Biochemist: How does a small protein grip a site that mixes greasy side chains, charges and exposed backbone? The target is an Agrobacterium peptidase S24/S26A/S26B/S26C domain-containing protein, and the binder has 63 residues.

Target: MTMDDFRRWLQDGLDRVGKTQSDLARHVGKPANYINKIFSENRKIGLEEYVEFAKFVGEPAIRIPILIRGKVGAGGHVHGLDAGVIGEVENTGDYPIDTSALEVEGDSMGEMIPDGSVIFYDTVYEYPQDLHINNICVVWRADGKVMVKRLLRGTRKDRWSLYSINGGAVEEDVFIDYVAKVTGVKFR

Starting binder: MDKKLIKQIKDLIELLKSGIHVDEKDIDDFLEYIDEYFGEYPELYEELRKALKKYKKRKRKKR

Co-folded model of the target and the binder:
């Protein structure tokens, strides 16, 4: 997409939702002239920034790519989240606009989900609650590990038990910082 | 039917029970793949059928 195409697209989107460039700058936590500087300086924007702009201007979720933010490997361990966006996958219309994805490595999600498949999660990061119990979640543990696990209430206050998706061991009574609910899978 | 295929069917059953979305094309492709084996393990295939029925019922309620 050329800078002229991007400028036209963004301005059309802002007009459609009745917002200004300054409104968008505030939304993304930047100075009021931030958007104008992108255009005046011909600054390329990254995929993550494009997705945030598309969300703001009200593009339908089916036209906004879902960002692959990391990988899930052996034992349900998540890695690569700190390296930035590693790819994208087409939203086929069923996922909310603020959905993110992880790429599956090997048989980490069992025999049914092949290597290279994608799992989807909401980006509502919060302390575990009743709505997460018995659900598959991306789990940010207090010890710094990130995992994809089925979440259960622990045997002790403020503790949680983590069950493997592929029938592995249970890890009881861990401390969790926050979770995000896994909402879907697409094979390959 | 080999042990891998049995495990795949069991994995799919657990995915469908978990409440997450499984792409409908992926489900259809897998069902077509295993169509010739439906008679070999009738109890396992009945379990899959029940899981699919409940899954589709939950999906209709969310629409």
């Amino acid at each position: 997409m050329t800078m002229d195409d991007f400028r036209r697209w963004l301005q059309d989107g802002l007009d459609r939702v009745g917002k200004t460039q300054s409104d968008l700058a505030r939304h993304v936590g930047k100075p009021a002239n931030y958007i104008n500087k992108i255009f005046s300086e011909n600054r390329k924007i990254g995929l993550e920034e494009y997705v945030e702009f598309a969300k703001f201007v009200g593009e339908p979720a089916i036209r906004i790519p879902i960002l692959i933010r990391g990988k899930v490997g052996a034992g349900g361990h998540v890695h690569g989240l700190d390296a930035g966006v590693i790819g994208e996958v087409e939203n086929t219309g069923d996922y909310p606009i603020d959905t993110s994805a992880l790429e599956v490595e090997g048989d980490s999600m069992g025999e049914m989900i092949p290597d290279g498949s994608v799992i989807f999660y909401d980006t509502v990061y919060e302390y575990p609650q009743d709505l997460h119990i018995n659900n598959i979640c991306v789990v940010w543990r207090a010890d710094g590990k990130v995992m994809v696990k089925r979440l259960l209430r622990g045997t002790r206050k403020d503790r949680w038990s983590l069950y493997s998706i592929n029938g592995g061991a249970v890890e009881e009574d861990v401390f969790i910082d926050y979770v995000a609910k896994v909402t879907g899978v697409k094979f390959r | 039917m080999d042990k891998k295929l049995i495990k795949q069917i069991k994995d799919l059953i657990e995915l469908l029970k978990s409440g997450i979305h499984v792409d409908e094309k992926d489900i259809d492709d897998f069902l077509e793949y295993i169509d010739e084996y439906f008679g070999e393990y009738p109890e396992l295939y009945e379990e899959l059928r029940k899981a699919l029925k409940k899954y589709k019922k939950r999906k209709r309620k969310k629409r």

Structural biologist: It has to cover nonpolar surface while giving polar groups partners in place of water. This binder offers two helices and their connecting loop. All structures and outcomes here are computed, with nothing measured experimentally.

Biochemist: Call the best design so far the baseline. Is the first candidate, Q8H/D26V, neutral for predicted binding?

Structural biologist: Binder Q8 touches target E111 and M112, and binder D26 touches target F187; they hydrogen-bond to the E111 and F187 backbones, respectively. The pair is predicted to be very detrimental. No reliable binding arrangement emerges, and either change could be responsible.

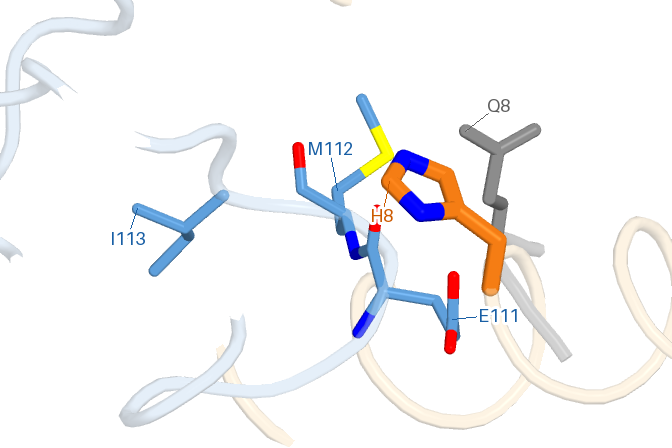
Q8H overlaid on the earlier pose, with the old side chain gray, the new one orange, and target E111, M112 and I113 blue. These views use one predicted model apiece and draw its polar contacts as dashes; some don't hold up in repeat predictions, and the text doesn't count them.

Biochemist: My colleague thinks predicted binding is poorer with D11G/H21N. Is that true?

Structural biologist: Binder D11 touches target M112 and hydrogen-bonds to the E111 and M112 backbones. In the binder's loop, H21 rests against target Y95 and pairs backbones with T183 and V185. Predicted binding is stronger, so both changes enter the baseline. G11 only grazes target M112 and N166, while N21 keeps histidine's contacts and adds a hydrogen bond to Y95. That bond may help, but neither change is isolated.

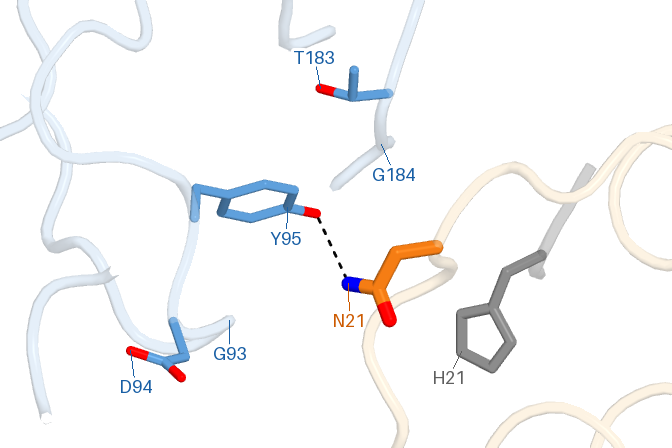
H21N beside target Y95, T183 and G184.

Biochemist: I need something at least as good as that baseline. Does D26K qualify?

Structural biologist: D26, in the second helix, bonds to target F187's backbone. The candidate is predicted to fall far short, with no convincing placement. A long, positive lysine probably cannot replace a short hydrogen-bond acceptor.

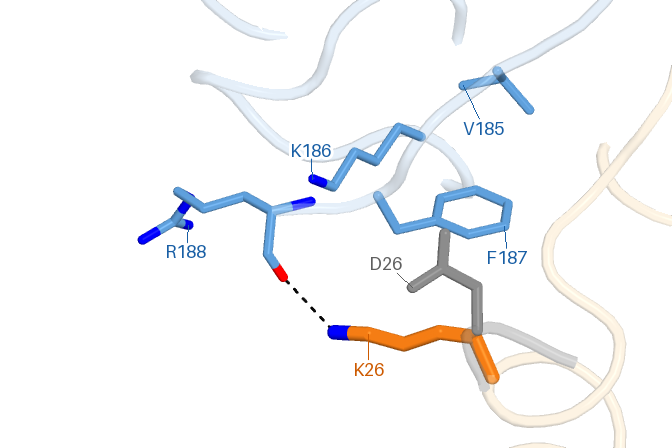
D26K near target K186, F187 and R188.

Biochemist: Gain, loss or no change from N21A/D26N?

Structural biologist: The original side chains hydrogen-bond to target Y95 and F187, respectively. A large predicted loss follows, without a dependable complex. Alanine cannot make the Y95 bond, though its share of the damage is unclear.

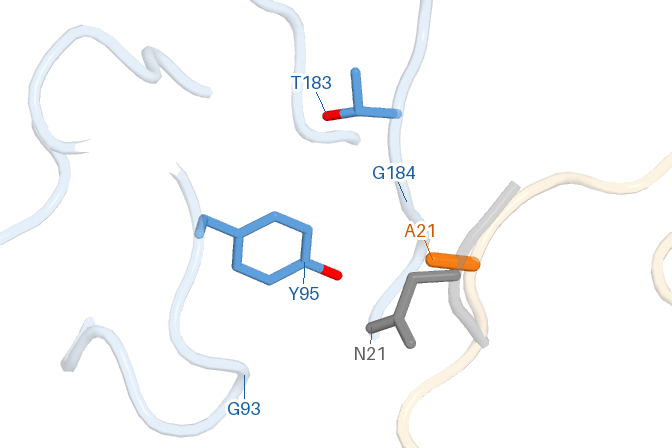
N21A near target Y95 and T183.

Biochemist: Is L15E a neutral change?

Structural biologist: L15, in the first helix, lies against target I113 and F187. The change is modelled as strongly detrimental, leaving the binder's position uncertain. Burying a carboxylate among those nonpolar side chains is probably costly.

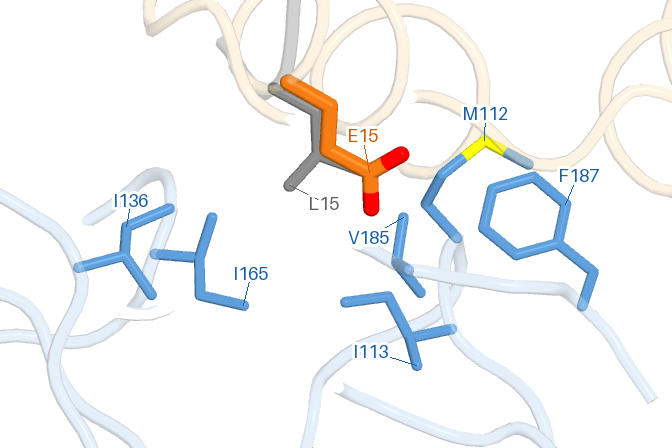
L15E overlaid on the earlier pose, near target I113, V185 and F187.

Biochemist: My colleague says weaker binding is to be expected from N21W/D26Y. Do you agree?

Structural biologist: N21 meets target Y95, T183 and V185, while D26 meets F187. Yes, predicted binding is far weaker, with no trustworthy arrangement. Either aromatic replacement might crowd a spot suited to a small polar group.

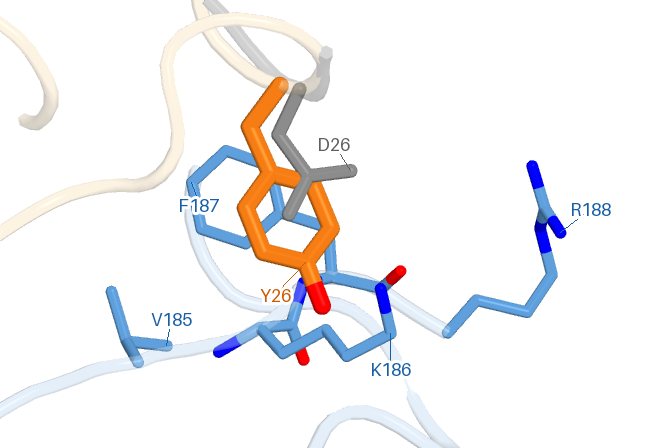
D26Y overlaid on the earlier pose, near target K186 and F187.

Biochemist: Does D26N alone at least match the baseline?

Structural biologist: Aspartate touches target F187 and bonds to its backbone. The candidate falls well short in the prediction. Asparagine retains both contacts, although binder I20 loses target I136. The neutral amide may be a poorer partner for that backbone than a similarly sized carboxylate.

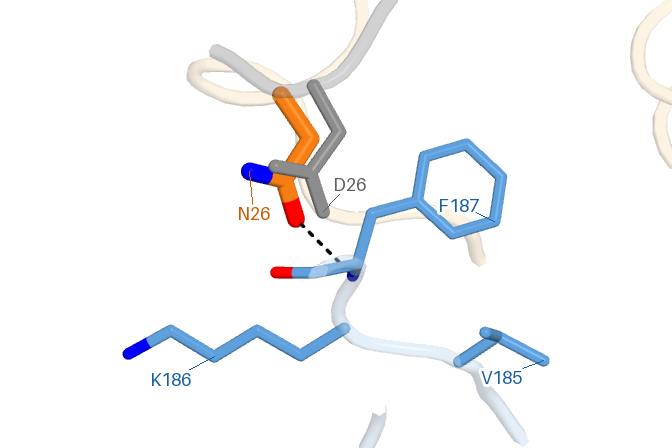
D26N beside target V185, K186 and F187.

Biochemist: Does V22E bring a gain, a loss or neither?

Structural biologist: Loop residue V22 nestles against target V185 and F187. The computed loss is large, and no credible complex forms. This hydrophobic patch probably cannot compensate for stripping water from glutamate.

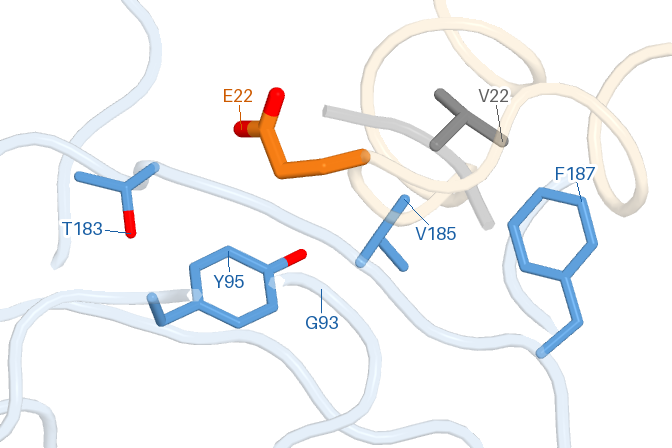
V22E overlaid on the earlier pose, near target V185 and F187.

Biochemist: Would D23W leave modelled binding unchanged?

Structural biologist: D23, also in the loop, forms a salt bridge with target K186 and pairs backbones with V185. Predicted binding suffers greatly. Tryptophan keeps the backbone bond, touches target T92, F120 and K186, and hydrogen-bonds to Y95. These additions apparently cannot offset the lost charge pairing or the extra bulk.

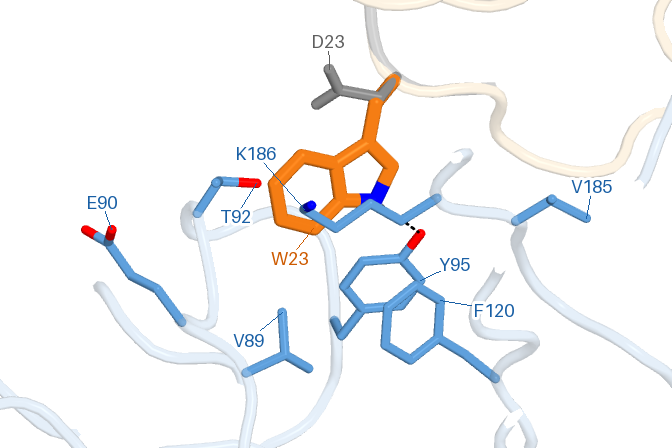
D23W among target T92, Y95, F120 and K186.

Biochemist: Is D26E predicted to be a poorer binder, as my colleague suspects?

Structural biologist: The existing carboxylate engages target F187's backbone. Yes, the candidate is predicted to be much poorer, with no assured placement. Glutamate preserves the charge but adds a methylene, suggesting that reach matters too.

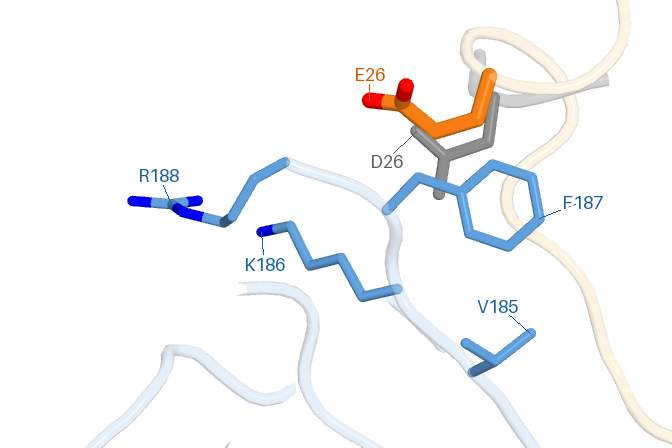
D26E near target K186, F187 and R188.

Biochemist: Does K25E clear the bar set by the baseline?

Structural biologist: K25, in the second helix, has no persistent target contact. Predicted binding is about equal, and the baseline keeps lysine. Glutamate finds no lasting partner either, which may explain why reversing the charge is tolerated.

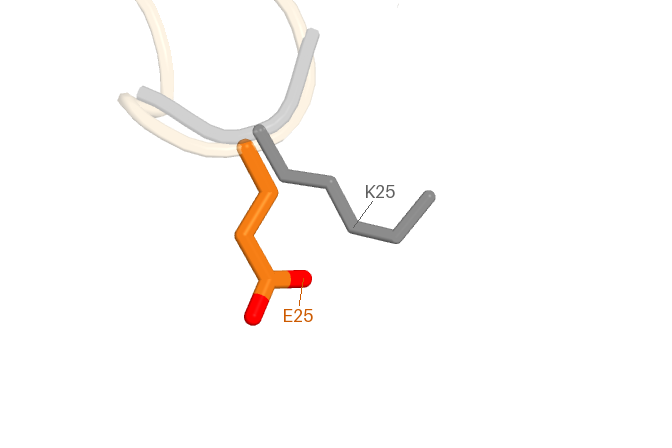
K25E, with no target residue close enough to draw.

Biochemist: Gain, loss or no change from I34M?

Structural biologist: I34, further along that helix, also lacks a steady target contact. The prediction is a large gain, and M34 joins the baseline. Methionine makes no consistent contact itself. Elsewhere, binder K7 gains a salt bridge to target E111, binder Q8 shifts its packing from E111 to P114, and binder L12 shifts from M112 to F187. Binder V22 loses target V185. Repacking between the helices might adjust the binding face, but the contacts do not establish why.

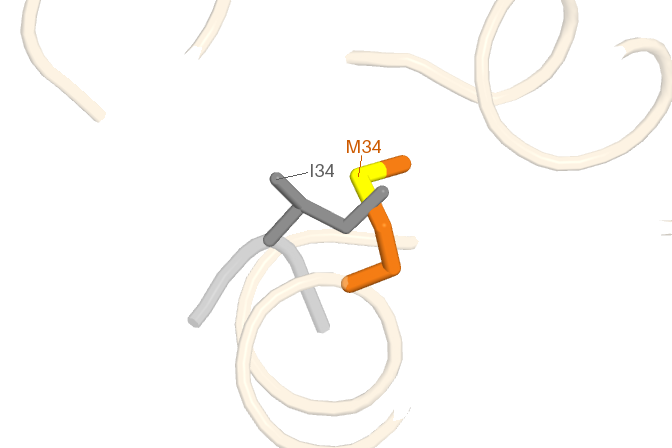
I34M, with no target residue near enough to show.

Biochemist: Is L12A/I20L neutral against this baseline?

Structural biologist: L12 touches target F187, and loop residue I20 fits against target I136, V182 and G184. The pair is predicted to be very harmful. A12 meets M112 instead, and L20 trades I136 for T183. Binder K4, Q8 and E14 lose contacts, while V22 and F30 gain some. Either change could spoil the hydrophobic fit.

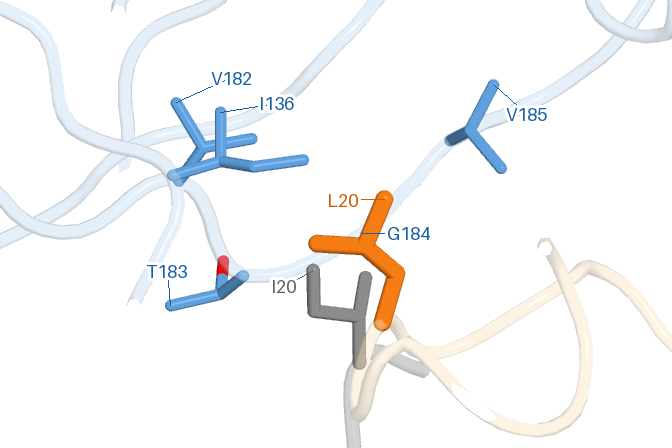
I20L, from L12A/I20L, near target I136, V182 and G184.

Biochemist: My colleague thinks I20L alone weakens predicted binding. Your opinion?

Structural biologist: Isoleucine contacts target I136, V182 and G184. The prediction supports your colleague by a wide margin. Leucine touches only V182 and T183, and a salt bridge gained between binder D23 and target K186 does not compensate. Isoleucine's branching probably fits this surface better.

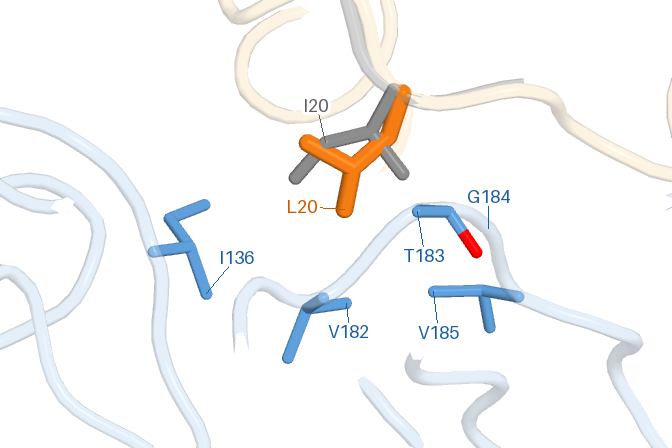
I20L alone, near target I136, V182 and T183.

Biochemist: Is L15A/D26N at least as good as the baseline?

Structural biologist: L15 now covers target I113, V185 and F187, while D26 bonds to F187. Modelled binding falls far below the baseline. N26 keeps aspartate's contacts, but A15 merely brushes target M112, V185 and F187, and binder S18 loses its hydrogen bond to target R150. Reduced burial may contribute, although D26N was already damaging alone.

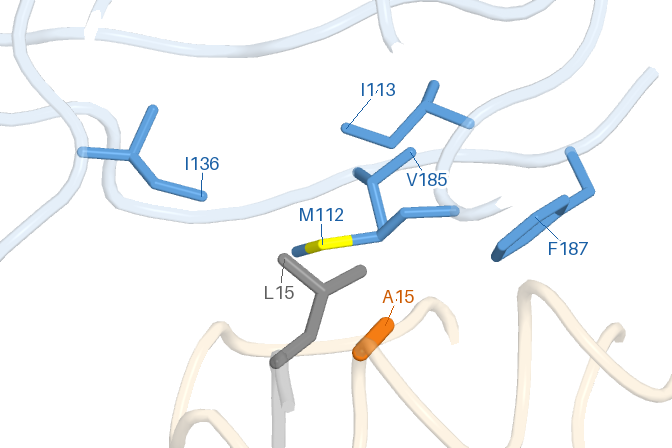
L15A near target M112, I113, V185 and F187.

Biochemist: And E14F/D26N: gain, loss or no change?

Structural biologist: E14, in the first helix, touches target N166, and D26 holds F187. A large loss is predicted. F14 reaches target M112, I136 and I165, and N26 stays on F187, but binder K4 and S18 lose target E111 and R150, respectively. D26N could explain the loss, so phenylalanine's own effect is unresolved.

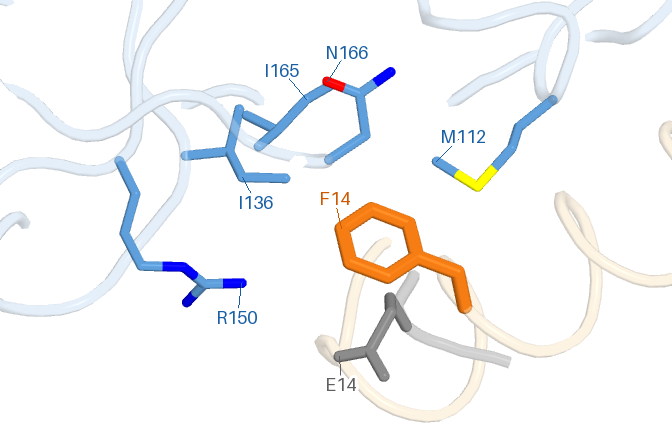
E14F among target M112, I136, I165 and N166.

Biochemist: Is N21F neutral for predicted binding?

Structural biologist: N21 hydrogen-bonds to target Y95 and pairs backbones with T183 and V185. The change is computed to be highly detrimental, with no reliable docking. Phenylalanine cannot make the Y95 bond, but histidine docked without it, so the larger, nonpolar ring probably matters too.

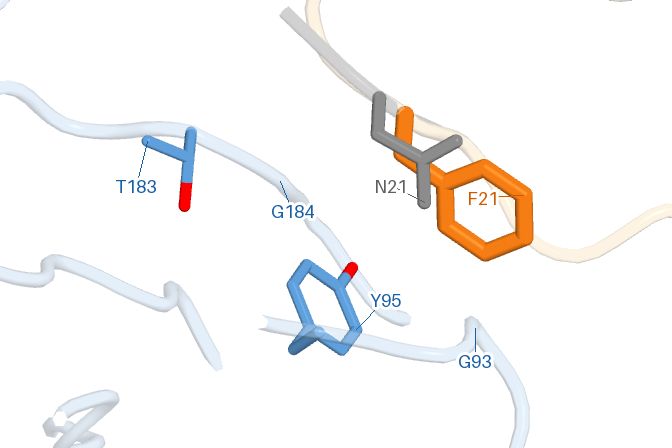
N21F near target G93, Y95, T183 and G184.

Biochemist: Which design is best overall?

Structural biologist: D11G/H21N/I34M, predicted to bind far better than the start, with a confidently modelled interface: MDKKLIKQIKGLIELLKSGINVDEKDIDDFLEYMDEYFGEYPELYEELRKALKKYKKRKRKKR

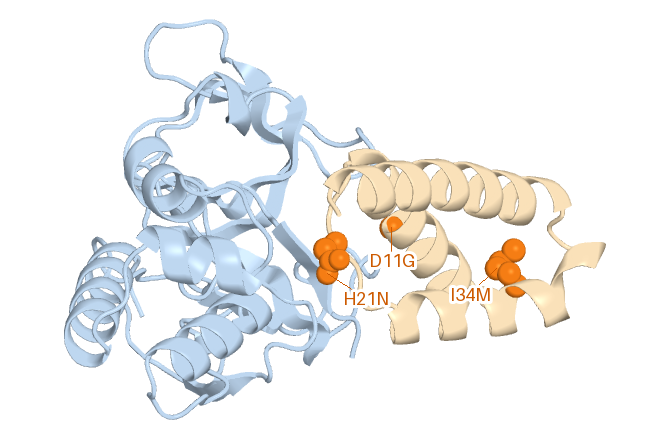
The final complex, with the target pale blue, the binder pale orange, and side chains differing from the start as orange spheres.

Biochemist: What does this target want from a binder?

Structural biologist: The predictions favor hydrophobic binder residues around target F187, namely L12, L15, V22 and F30, plus isoleucine at 20 against target I136 and V182. They favor short polar anchors alongside: aspartate at 26 for the F187 backbone, and asparagine at 21 for target Y95, with its own backbone paired to T183 and V185. They also favor methionine at 34, apparently acting indirectly. G11 comes along without separate evidence, and position 25 accepts either charge.

They disfavor carboxylates at binder positions 15 and 22, and bulky aromatics at 21 and 23. Even conservative changes such as I20L, D26N and D26E are costly in the predictions, so both shape and charge appear to need a close match.